User: The target is a NIPSNAP domain-containing protein from Mesorhizobium.

Target sequence: MIYELRHYVPIEGMKDKMRERFARDSLPLFRKTGIKLMDFWETPDTGEIWYVVEWPSEEAVKKGWEDFVQTPEWKEIAARTEQDGPLSTSRGIVLKRPDFVKSEWPMPLHVPDHQ

Starting nanobody, numbered sequentially along the chain: EVQLVESGGRLVRTGGSLRLSCAASGFTDSNYLMGWFRQAPGKEREVVAAIRWDIGTPWHADFVKGRFTISRDNAKNTVYLQMNSLKPEDTAVYYCAAGRGGVGPSKFDYWGQGTQVTVSS

The predicted pose of the binder on its target:
């Protein structure tokens, strides 16, 4: 299994909008589209967002995100929320469990349905 | 160090199409907003389009929506601007830029040298 650590830095003035979009739009869509969200955090002072996704392979990371951003649902969300520009910059770091660490990630994070 | 080199600017007729390219190098991570800007003679630089270098949906300024499309190909380290239905008002030097602070020109830290686009009537 491959893991990806995602890091999102809000653009000035967009912290609350980025946070709200993750809660109301992005996370429910991750569940609907099959993106396996393992855990999710925010930095207390800056409102930066960090989360881990599980992927079957390194090749699946790029394909998975390309498919996600091409969904009609995400295109609608982005058009509605980014009228004044993107909400954040972001990066991903691909990780693997080294052979000297035997622990497994317990379970994917439960994400409520879109409301 | 981040370096950006634009290409593809040329003379085109009104109604024509053109694709600009921006070769990008020197990034230590993907945590950047990439943008296209333009500057007409005697005018200030203005944002045309932006896209996150990592993942995300393209963003376009209202005055180019439906005509211009920003895209990227990270395997080629390249950002594109597809320009359709060109008008004489689109005549400008077009710049590629990278930054972390938003879509305003003061929010971009790295700039290319620019490529001239001229749209004739």
């Amino acid at each position: 299994m491959i893991y990806e650590l995602r890091h999102y830095v809000p653009i000035e003035g967009m912290k609350d909008k980025m946070r709200e979009r993750f809660a109301r739009d992005s996370l429910p869509l991750f569940r609907k589209t099959g993106i396996k969200l393992m855990d999710f955090w925010e930095t207390p002072d800056t409102g930066e967002i960090w989360y881990v996704v599980e992927w079957p392979s390194e090749e699946a990371v790029k394909k998975g995100w390309e498919d996600f951003v091409q969904t009609p649902e995400w295109k609608e969300i982005a058009a509605r929320t980014e009228q004044d520009g993107p909400l954040s910059t972001s990066r991903g770091i691909v990780l693997k469990r080294p052979d000297f660490v035997k622990s497994e990630w317990p379970m994917p994070l439960h994400v409520p349905d879109h409301q | 160090e981040v370096q950006l080199v634009e290409s593809g600017g040329r003379l085109v007729r009104t109604g024509g199409s053109l694709r600009l390219s921006c070769a990008a190098s020197g990034f230590t991570d993907s945590n950047y907003l990439m943008g296209w800007f333009r500057q007409a003679p005697g005018k200030e630089r203005e944002v045309v389009a932006a896209i996150r270098w990592d993942i995300g949906t393209p963003w376009h300024a209202d005055f180019v929506k439906g005509r211009f499309t920003i895209s990227r190909d990270n395997a080629k380290n390249t950002v594109y601007l597809q320009m359709n239905s060109l008008k004489p008002e689109d005549t400008a030097v077009y710049y590629c830029a990278a930054g972390r602070g938003g879509v305003g020109p003061s929010k971009f830290d790295y700039w290319g040298q620019g490529t001239q686009v001229t749209v004739s009537s």

Model: Every structure and binding outcome here is predicted, not measured.

User: The starting nanobody is the reference, and its Lys107, in CDR3, forms a salt bridge with target Glu12. Does histidine in place of Lys107 improve binding?

Model: No, a large regression is predicted, with no reliable pose. Histidine is shorter and mostly neutral, so it probably cannot sustain the bridge.

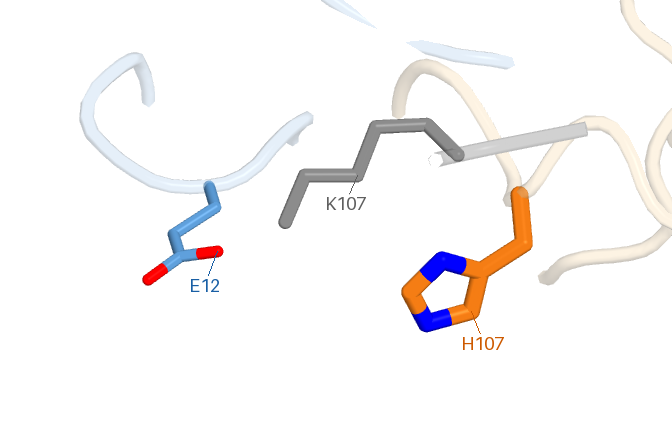
Histidine (orange) in place of binder Lys107 (gray), laid onto the reference pose, with target Glu12 (blue). Each close-up shows one of several predicted models, with close polar atoms joined by dashes; the text follows the consensus of the predictions, so the two can differ.

User: In CDR2, Arg52 hydrogen-bonds to target Ser88 and rests against Thr89, near Arg21. Binder Trp59 bonds to the target backbone at Glu82 and Gln83 and covers Asp84 through Pro86. How does complex formation fare with leucine in place of Arg52 and arginine in place of Trp59?

Model: It is predicted to be strongly disfavoured, and no convincing complex emerges. Leucine cannot make side-chain hydrogen bonds and arginine lacks tryptophan's broad ring, so either could be responsible.

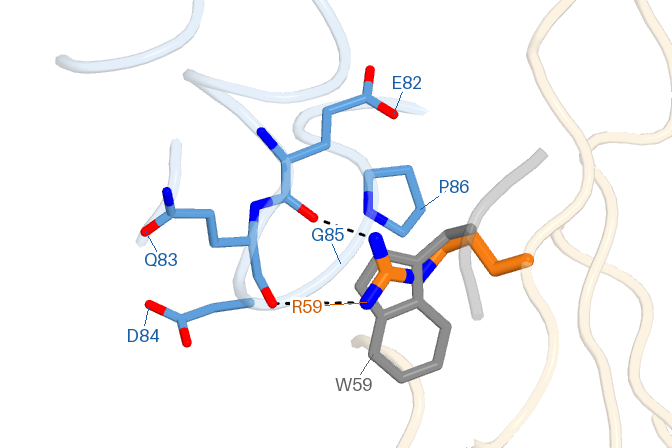
Arginine in place of binder Trp59, with target Glu82 through Pro86.

User: Asp54, in CDR2, forms a salt bridge with target Arg6, hydrogen-bonds to Ser90 and touches Arg91. Might leucine in place of Asp54 weaken binding?

Model: Yes, much poorer binding is expected, with the pose uncertain. A hydrocarbon side chain presumably leaves those polar partners unsatisfied.

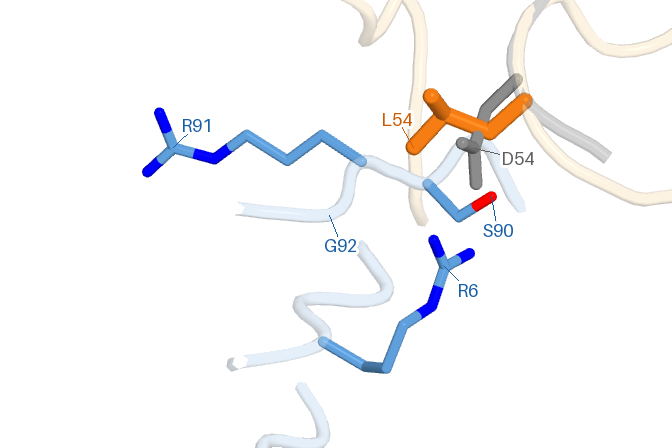
Leucine overlaid on binder Asp54, with target Arg6 and Ser90.

User: Gly102, in CDR3, grazes target Ile11. Is leucine in place of Gly102 an improvement when paired with histidine in place of Lys107, the partner of target Glu12?

Model: No, predicted binding falls sharply, with no dependable pose. His107 does that alone, so leucine's own effect is unclear.

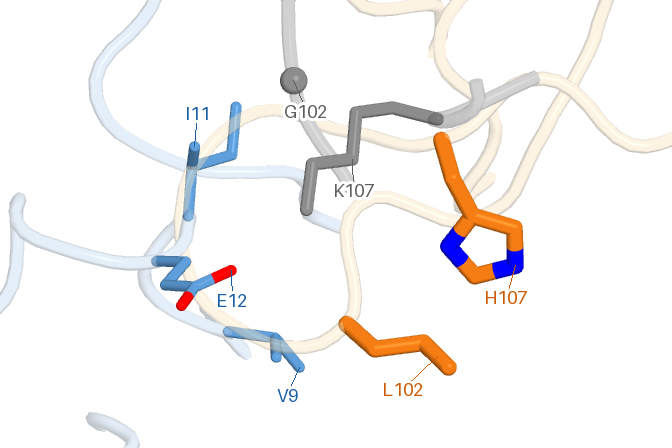
Leucine and histidine overlaid on binder Gly102 and Lys107, with target Ile11 and Glu12.

User: Binder Arg52 contacts target Ser88 and Thr89, close to the like-charged Arg21. Predict the outcome of tyrosine in place of Arg52.

Model: Complex formation is predicted to be essentially unaffected, so the reference stays. Tyrosine hydrogen-bonds to target Glu82, and both it and binder Val103 meet target Pro86. These gains and reduced repulsion may simply offset the lost contacts.

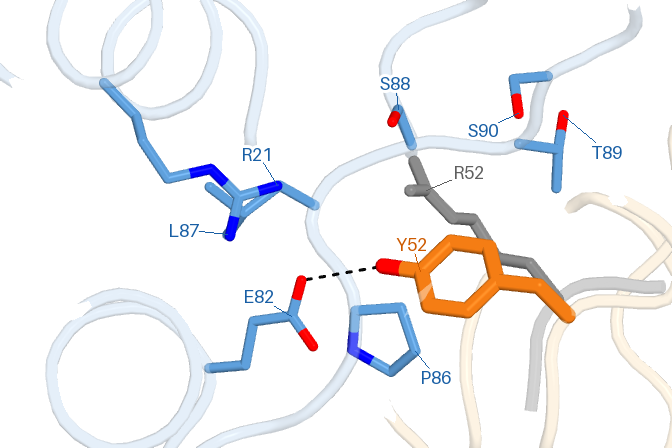
Tyrosine in place of binder Arg52, with target Arg21, Glu82 and Pro86.

User: Ile55, in CDR2, nestles against target Arg6 and Trp65. Might valine in place of Ile55 bind more poorly?

Model: Yes, far poorer binding is expected, without a settled pose. Valine is only one carbon smaller, suggesting that this spot needs to be filled closely.

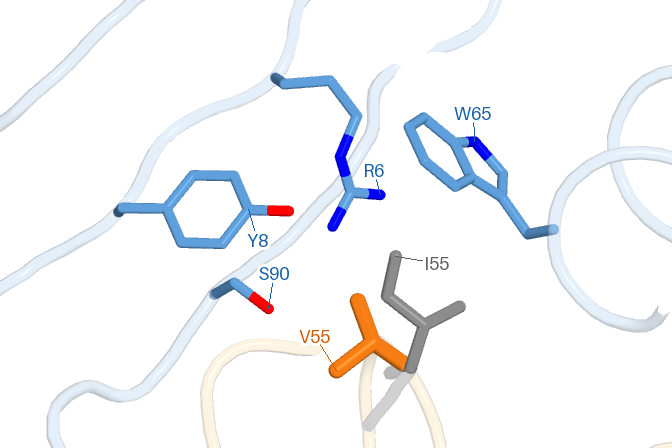
Valine overlaid on binder Ile55, with target Arg6 and Trp65.

User: Binder Trp59 lies along the target loop from Glu82 to Pro86. Does asparagine in place of Trp59 improve binding?

Model: No, a severe regression is predicted, and the binder's placement is unreliable. Asparagine can donate hydrogen bonds but probably cannot cover the loop as the ring does.

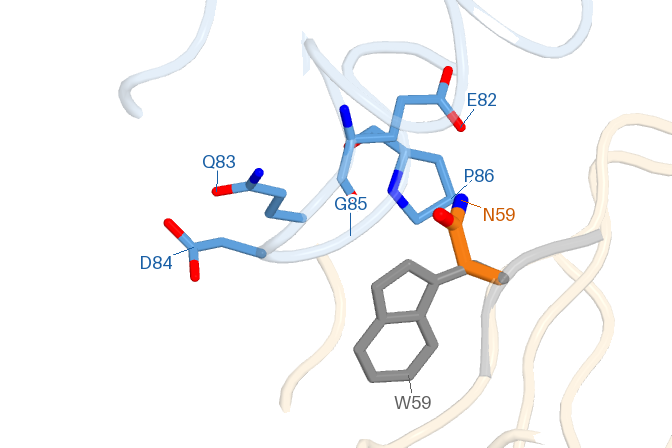
Asparagine overlaid on binder Trp59, with target Glu82 through Pro86.

User: Tyr32, in CDR1, brushes target Thr89, while Thr57, in CDR2, hydrogen-bonds to target Trp74 and touches Ala78. What follows from asparagine in place of Tyr32 and tyrosine in place of Thr57?

Model: Complex formation is predicted to be strongly disfavoured, with no clear pose. Tyrosine may crowd the target helix, though the two effects cannot be separated.

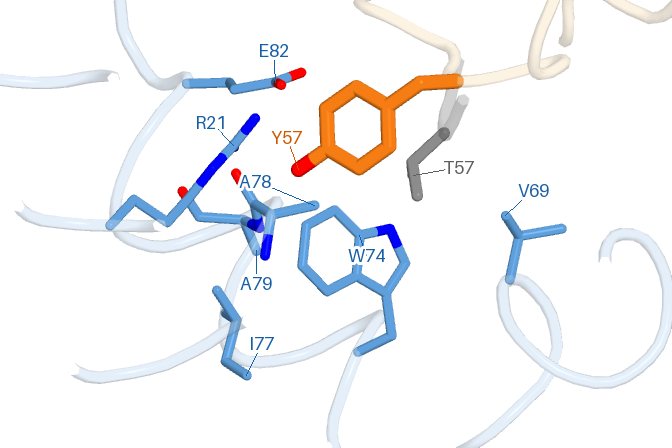
Tyrosine overlaid on binder Thr57, with target Trp74 and Ala78.

User: Ser30, in CDR1, skims target Ser90 and Arg91, and binder Ile55 meets target Arg6 and Trp65. Might tyrosine in place of Ser30 with threonine in place of Ile55 weaken binding?

Model: Yes, much weaker binding is expected, and the arrangement is unresolved. The valine mutant casts suspicion on position 55, but Tyr30 could contribute.

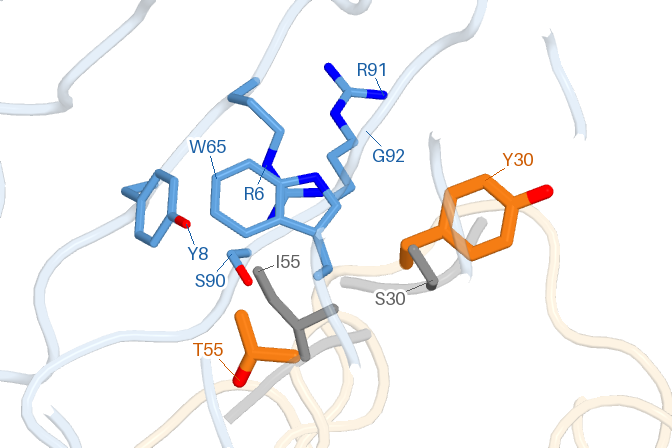
Tyrosine and threonine overlaid on binder Ser30 and Ile55, with target Arg6, Trp65 and Arg91.

User: Binder Thr57 contacts target Trp74 and Ala78. Is glycine in place of Thr57 an improvement?

Model: No, a regression is predicted. Glycine keeps no consistent contact with the target, and the missing hydrogen bond is a likely cause.

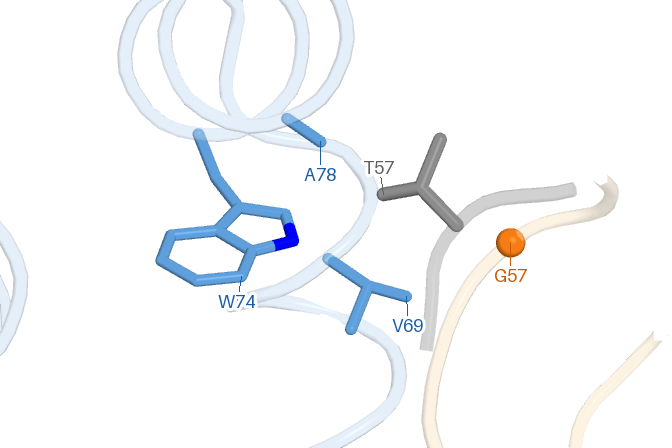
Glycine in place of binder Thr57, with target Trp74 and Ala78.

User: Leu33, in CDR1, leans on target Pro86, and binder Asp54 pairs with target Arg6. Predict the outcome of isoleucine in place of Leu33 and asparagine in place of Asp54.

Model: Complex formation is predicted to be heavily disfavoured, leaving no trustworthy pose. Losing the charge would fit the Leu54 result, although isoleucine's different branching may also matter.

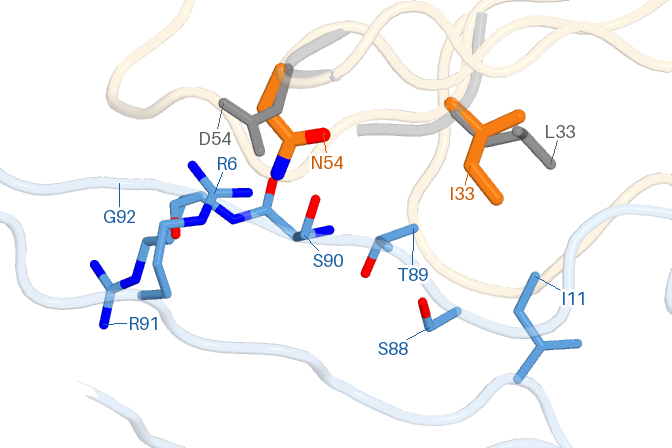
Isoleucine and asparagine overlaid on binder Leu33 and Asp54, with target Arg6, Ile11 and Ser90.

User: Might tryptophan in place of Asp54, the partner of target Arg6 and Ser90, bind more poorly?

Model: Yes, far poorer binding is expected, with no well-defined complex. The salt bridge is again impossible, and the added bulk may be hard to accommodate.

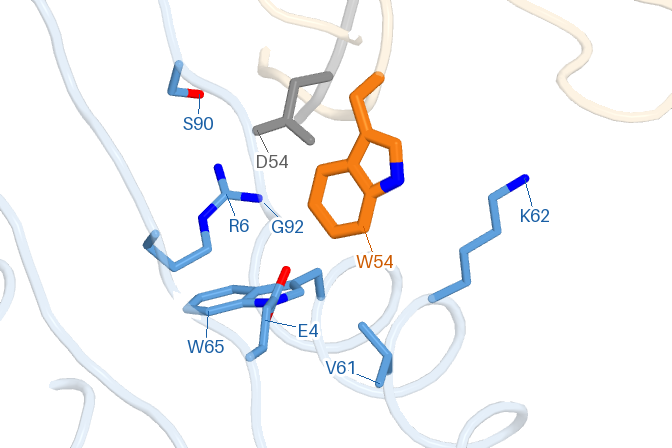
Tryptophan in place of binder Asp54, with target Arg6, Trp65 and Ser90.

User: Binder Ser30 lightly contacts target Ser90 and Arg91. Does threonine in place of Ser30 improve binding?

Model: No, predicted binding is neither better nor worse, and serine stays. Threonine only grazes target Ser90 through Gly92, so its extra methyl seems to add little.

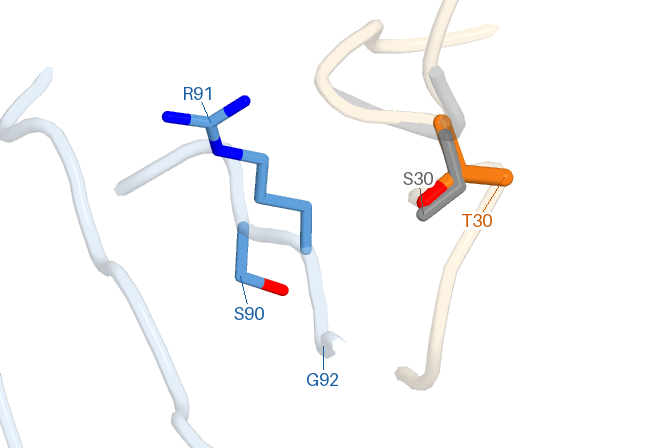
Threonine in place of binder Ser30, with target Ser90 through Gly92.

User: Binder Leu33 sits against target Pro86. How does tryptophan in place of Leu33 affect complex formation?

Model: It is predicted to be strongly disfavoured, with no credible pose. The space probably suits a medium hydrophobic side chain better than a double ring.

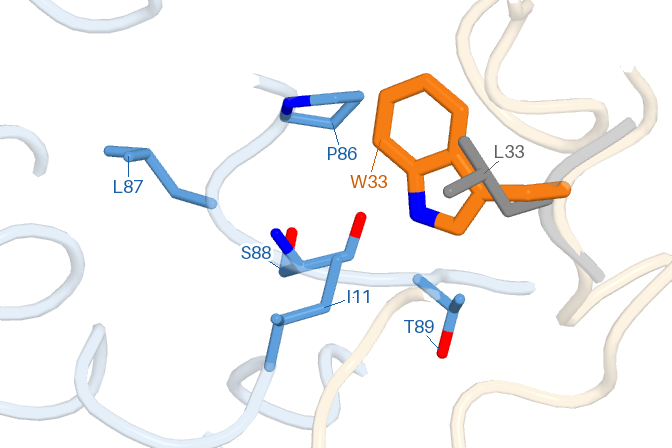
Tryptophan overlaid on binder Leu33, with target Ile11 and Pro86.

User: Binder Arg52 reaches target Ser88 and Thr89, near Arg21. Might asparagine in place of Arg52 bind more poorly?

Model: No, it is predicted to bind better, and this mutant becomes the reference. Asn52 hydrogen-bonds to the backbone of target Ser88. Tyrosine also removes the positive charge but brings no gain, so the fit of this short polar group probably matters beyond any relief of repulsion.

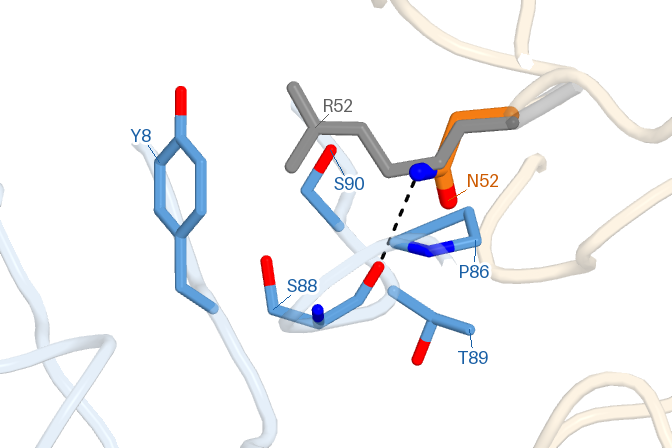
Asparagine in place of binder Arg52, with target Ser88 and Thr89.

User: With Asn52 carried forward, is threonine in place of Ile55, which contacts target Arg6 and Trp65, an improvement?

Model: No, a large regression is predicted. Threonine merely brushes target Arg6, Val69 and Ser90, and binder Thr57 loses its bond to target Trp74. Binder Leu33 gains contact with target Ile11 and Thr89, as does binder Val103 with target Pro86, but these apparently cannot replace isoleucine's hydrophobic packing.

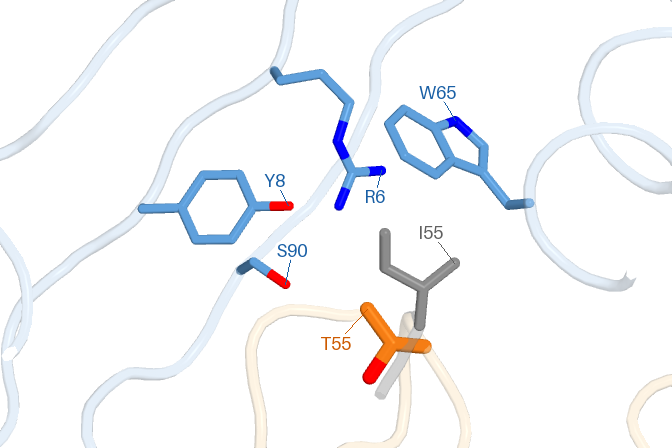
Threonine in place of binder Ile55, with target Arg6 and Trp65.

User: Binder Thr57 hydrogen-bonds to target Trp74 and touches Ala78. Predict the outcome of serine in place of Thr57.

Model: Complex formation is predicted to be about the same, so threonine stays. Serine keeps the bond but not the packing. Given the loss with glycine, the hydroxyl appears to be what counts.

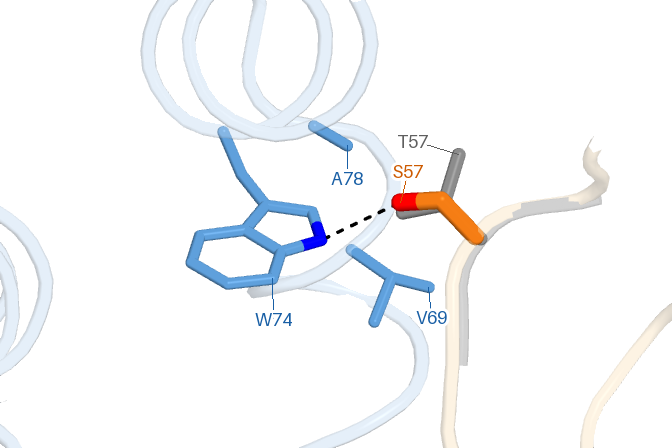
Serine in place of binder Thr57, with target Trp74 and Ala78.

User: Binder Ser30 skims target Ser90 through Gly92. Binder Asn31 lies along target Thr89 through Arg91, bonding to Thr89 and the Ser90 backbone. Might glutamine in place of Ser30 with arginine in place of Asn31 weaken binding?

Model: No, better binding is expected, and both substitutions join the reference. Gln30 only grazes the target. Arg31 gives up the backbone bond but keeps the bond to target Thr89, still touches Ser90 and reaches Val9. That longer reach may help, though neither substitution is tested alone.

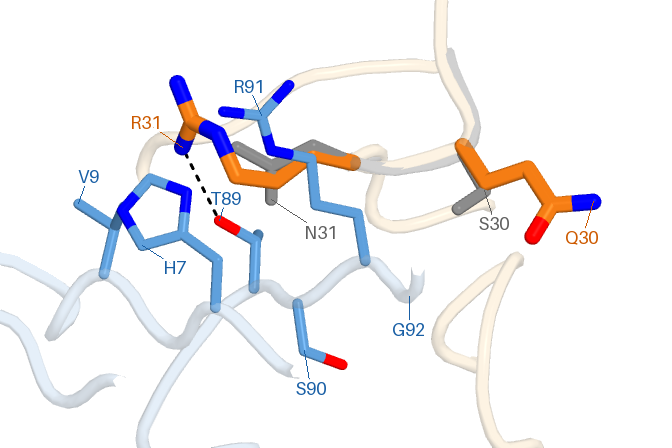
Glutamine and arginine in place of binder Ser30 and Asn31, with target Val9, Thr89 and Ser90.

User: Binder Arg31 now contacts target Val9, Thr89 and Ser90. Does histidine in place of Arg31 improve binding?

Model: No, a regression is predicted. Histidine keeps those neighbours, touches target His7 and Arg91, and hydrogen-bonds to His7, Thr89 and the Ser90 backbone. These richer contacts do not explain the decline.

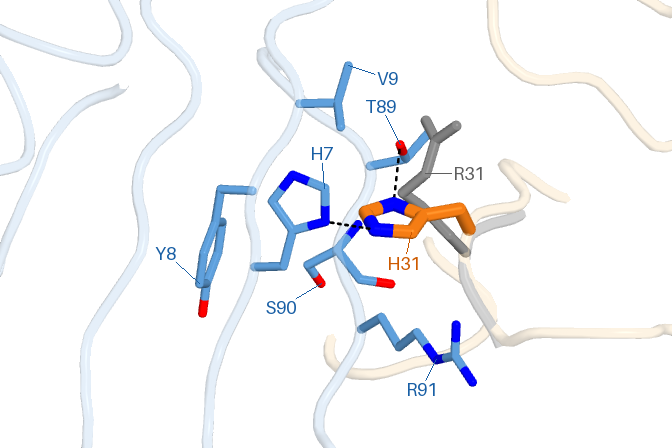
Histidine in place of binder Arg31, with target His7, Val9 and Thr89.

User: Which design ranks highest overall?

Model: The mutant with glutamine in place of Ser30, arginine in place of Asn31 and asparagine in place of Arg52. Its predicted binding is far better than the starting nanobody's, and its interface is modelled with confidence.

Its sequence: EVQLVESGGRLVRTGGSLRLSCAASGFTDQRYLMGWFRQAPGKEREVVAAINWDIGTPWHADFVKGRFTISRDNAKNTVYLQMNSLKPEDTAVYYCAAGRGGVGPSKFDYWGQGTQVTVSS

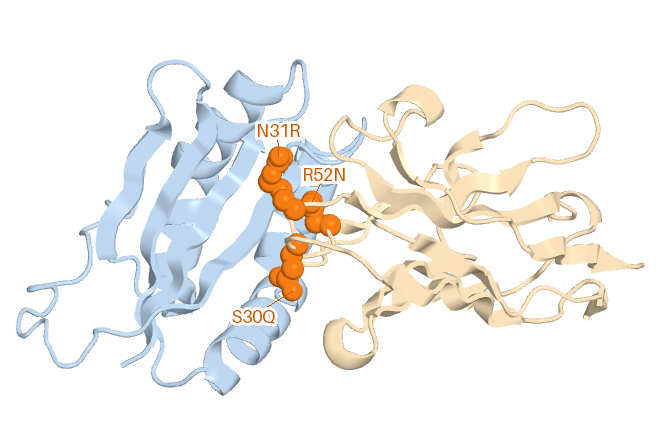
The final complex, with the target pale blue, the binder pale orange and the substituted side chains as orange spheres.

User: What does this target want from a binder?

Model: The predictions favour complementary charges, with binder Asp54 facing target Arg6 and binder Lys107 facing target Glu12. They also favour closely fitted nonpolar surfaces: binder Ile55 against target Arg6 and Trp65, binder Leu33 against target Pro86, and binder Trp59 across the target loop from Glu82 to Pro86.

Among the binder's polar positions, 52 does best with a short amide bonding to the backbone of target Ser88, and 57 with a small hydroxyl side chain for target Trp74. At 31, arginine is preferred to histidine beside target Val9 and Thr89, while 30 is peripheral and accommodates serine, threonine or glutamine.

The predictions argue against removing the charge at 54 or 107, shrinking 55 or 59, putting a large ring at 33, or dropping the hydroxyl at 57.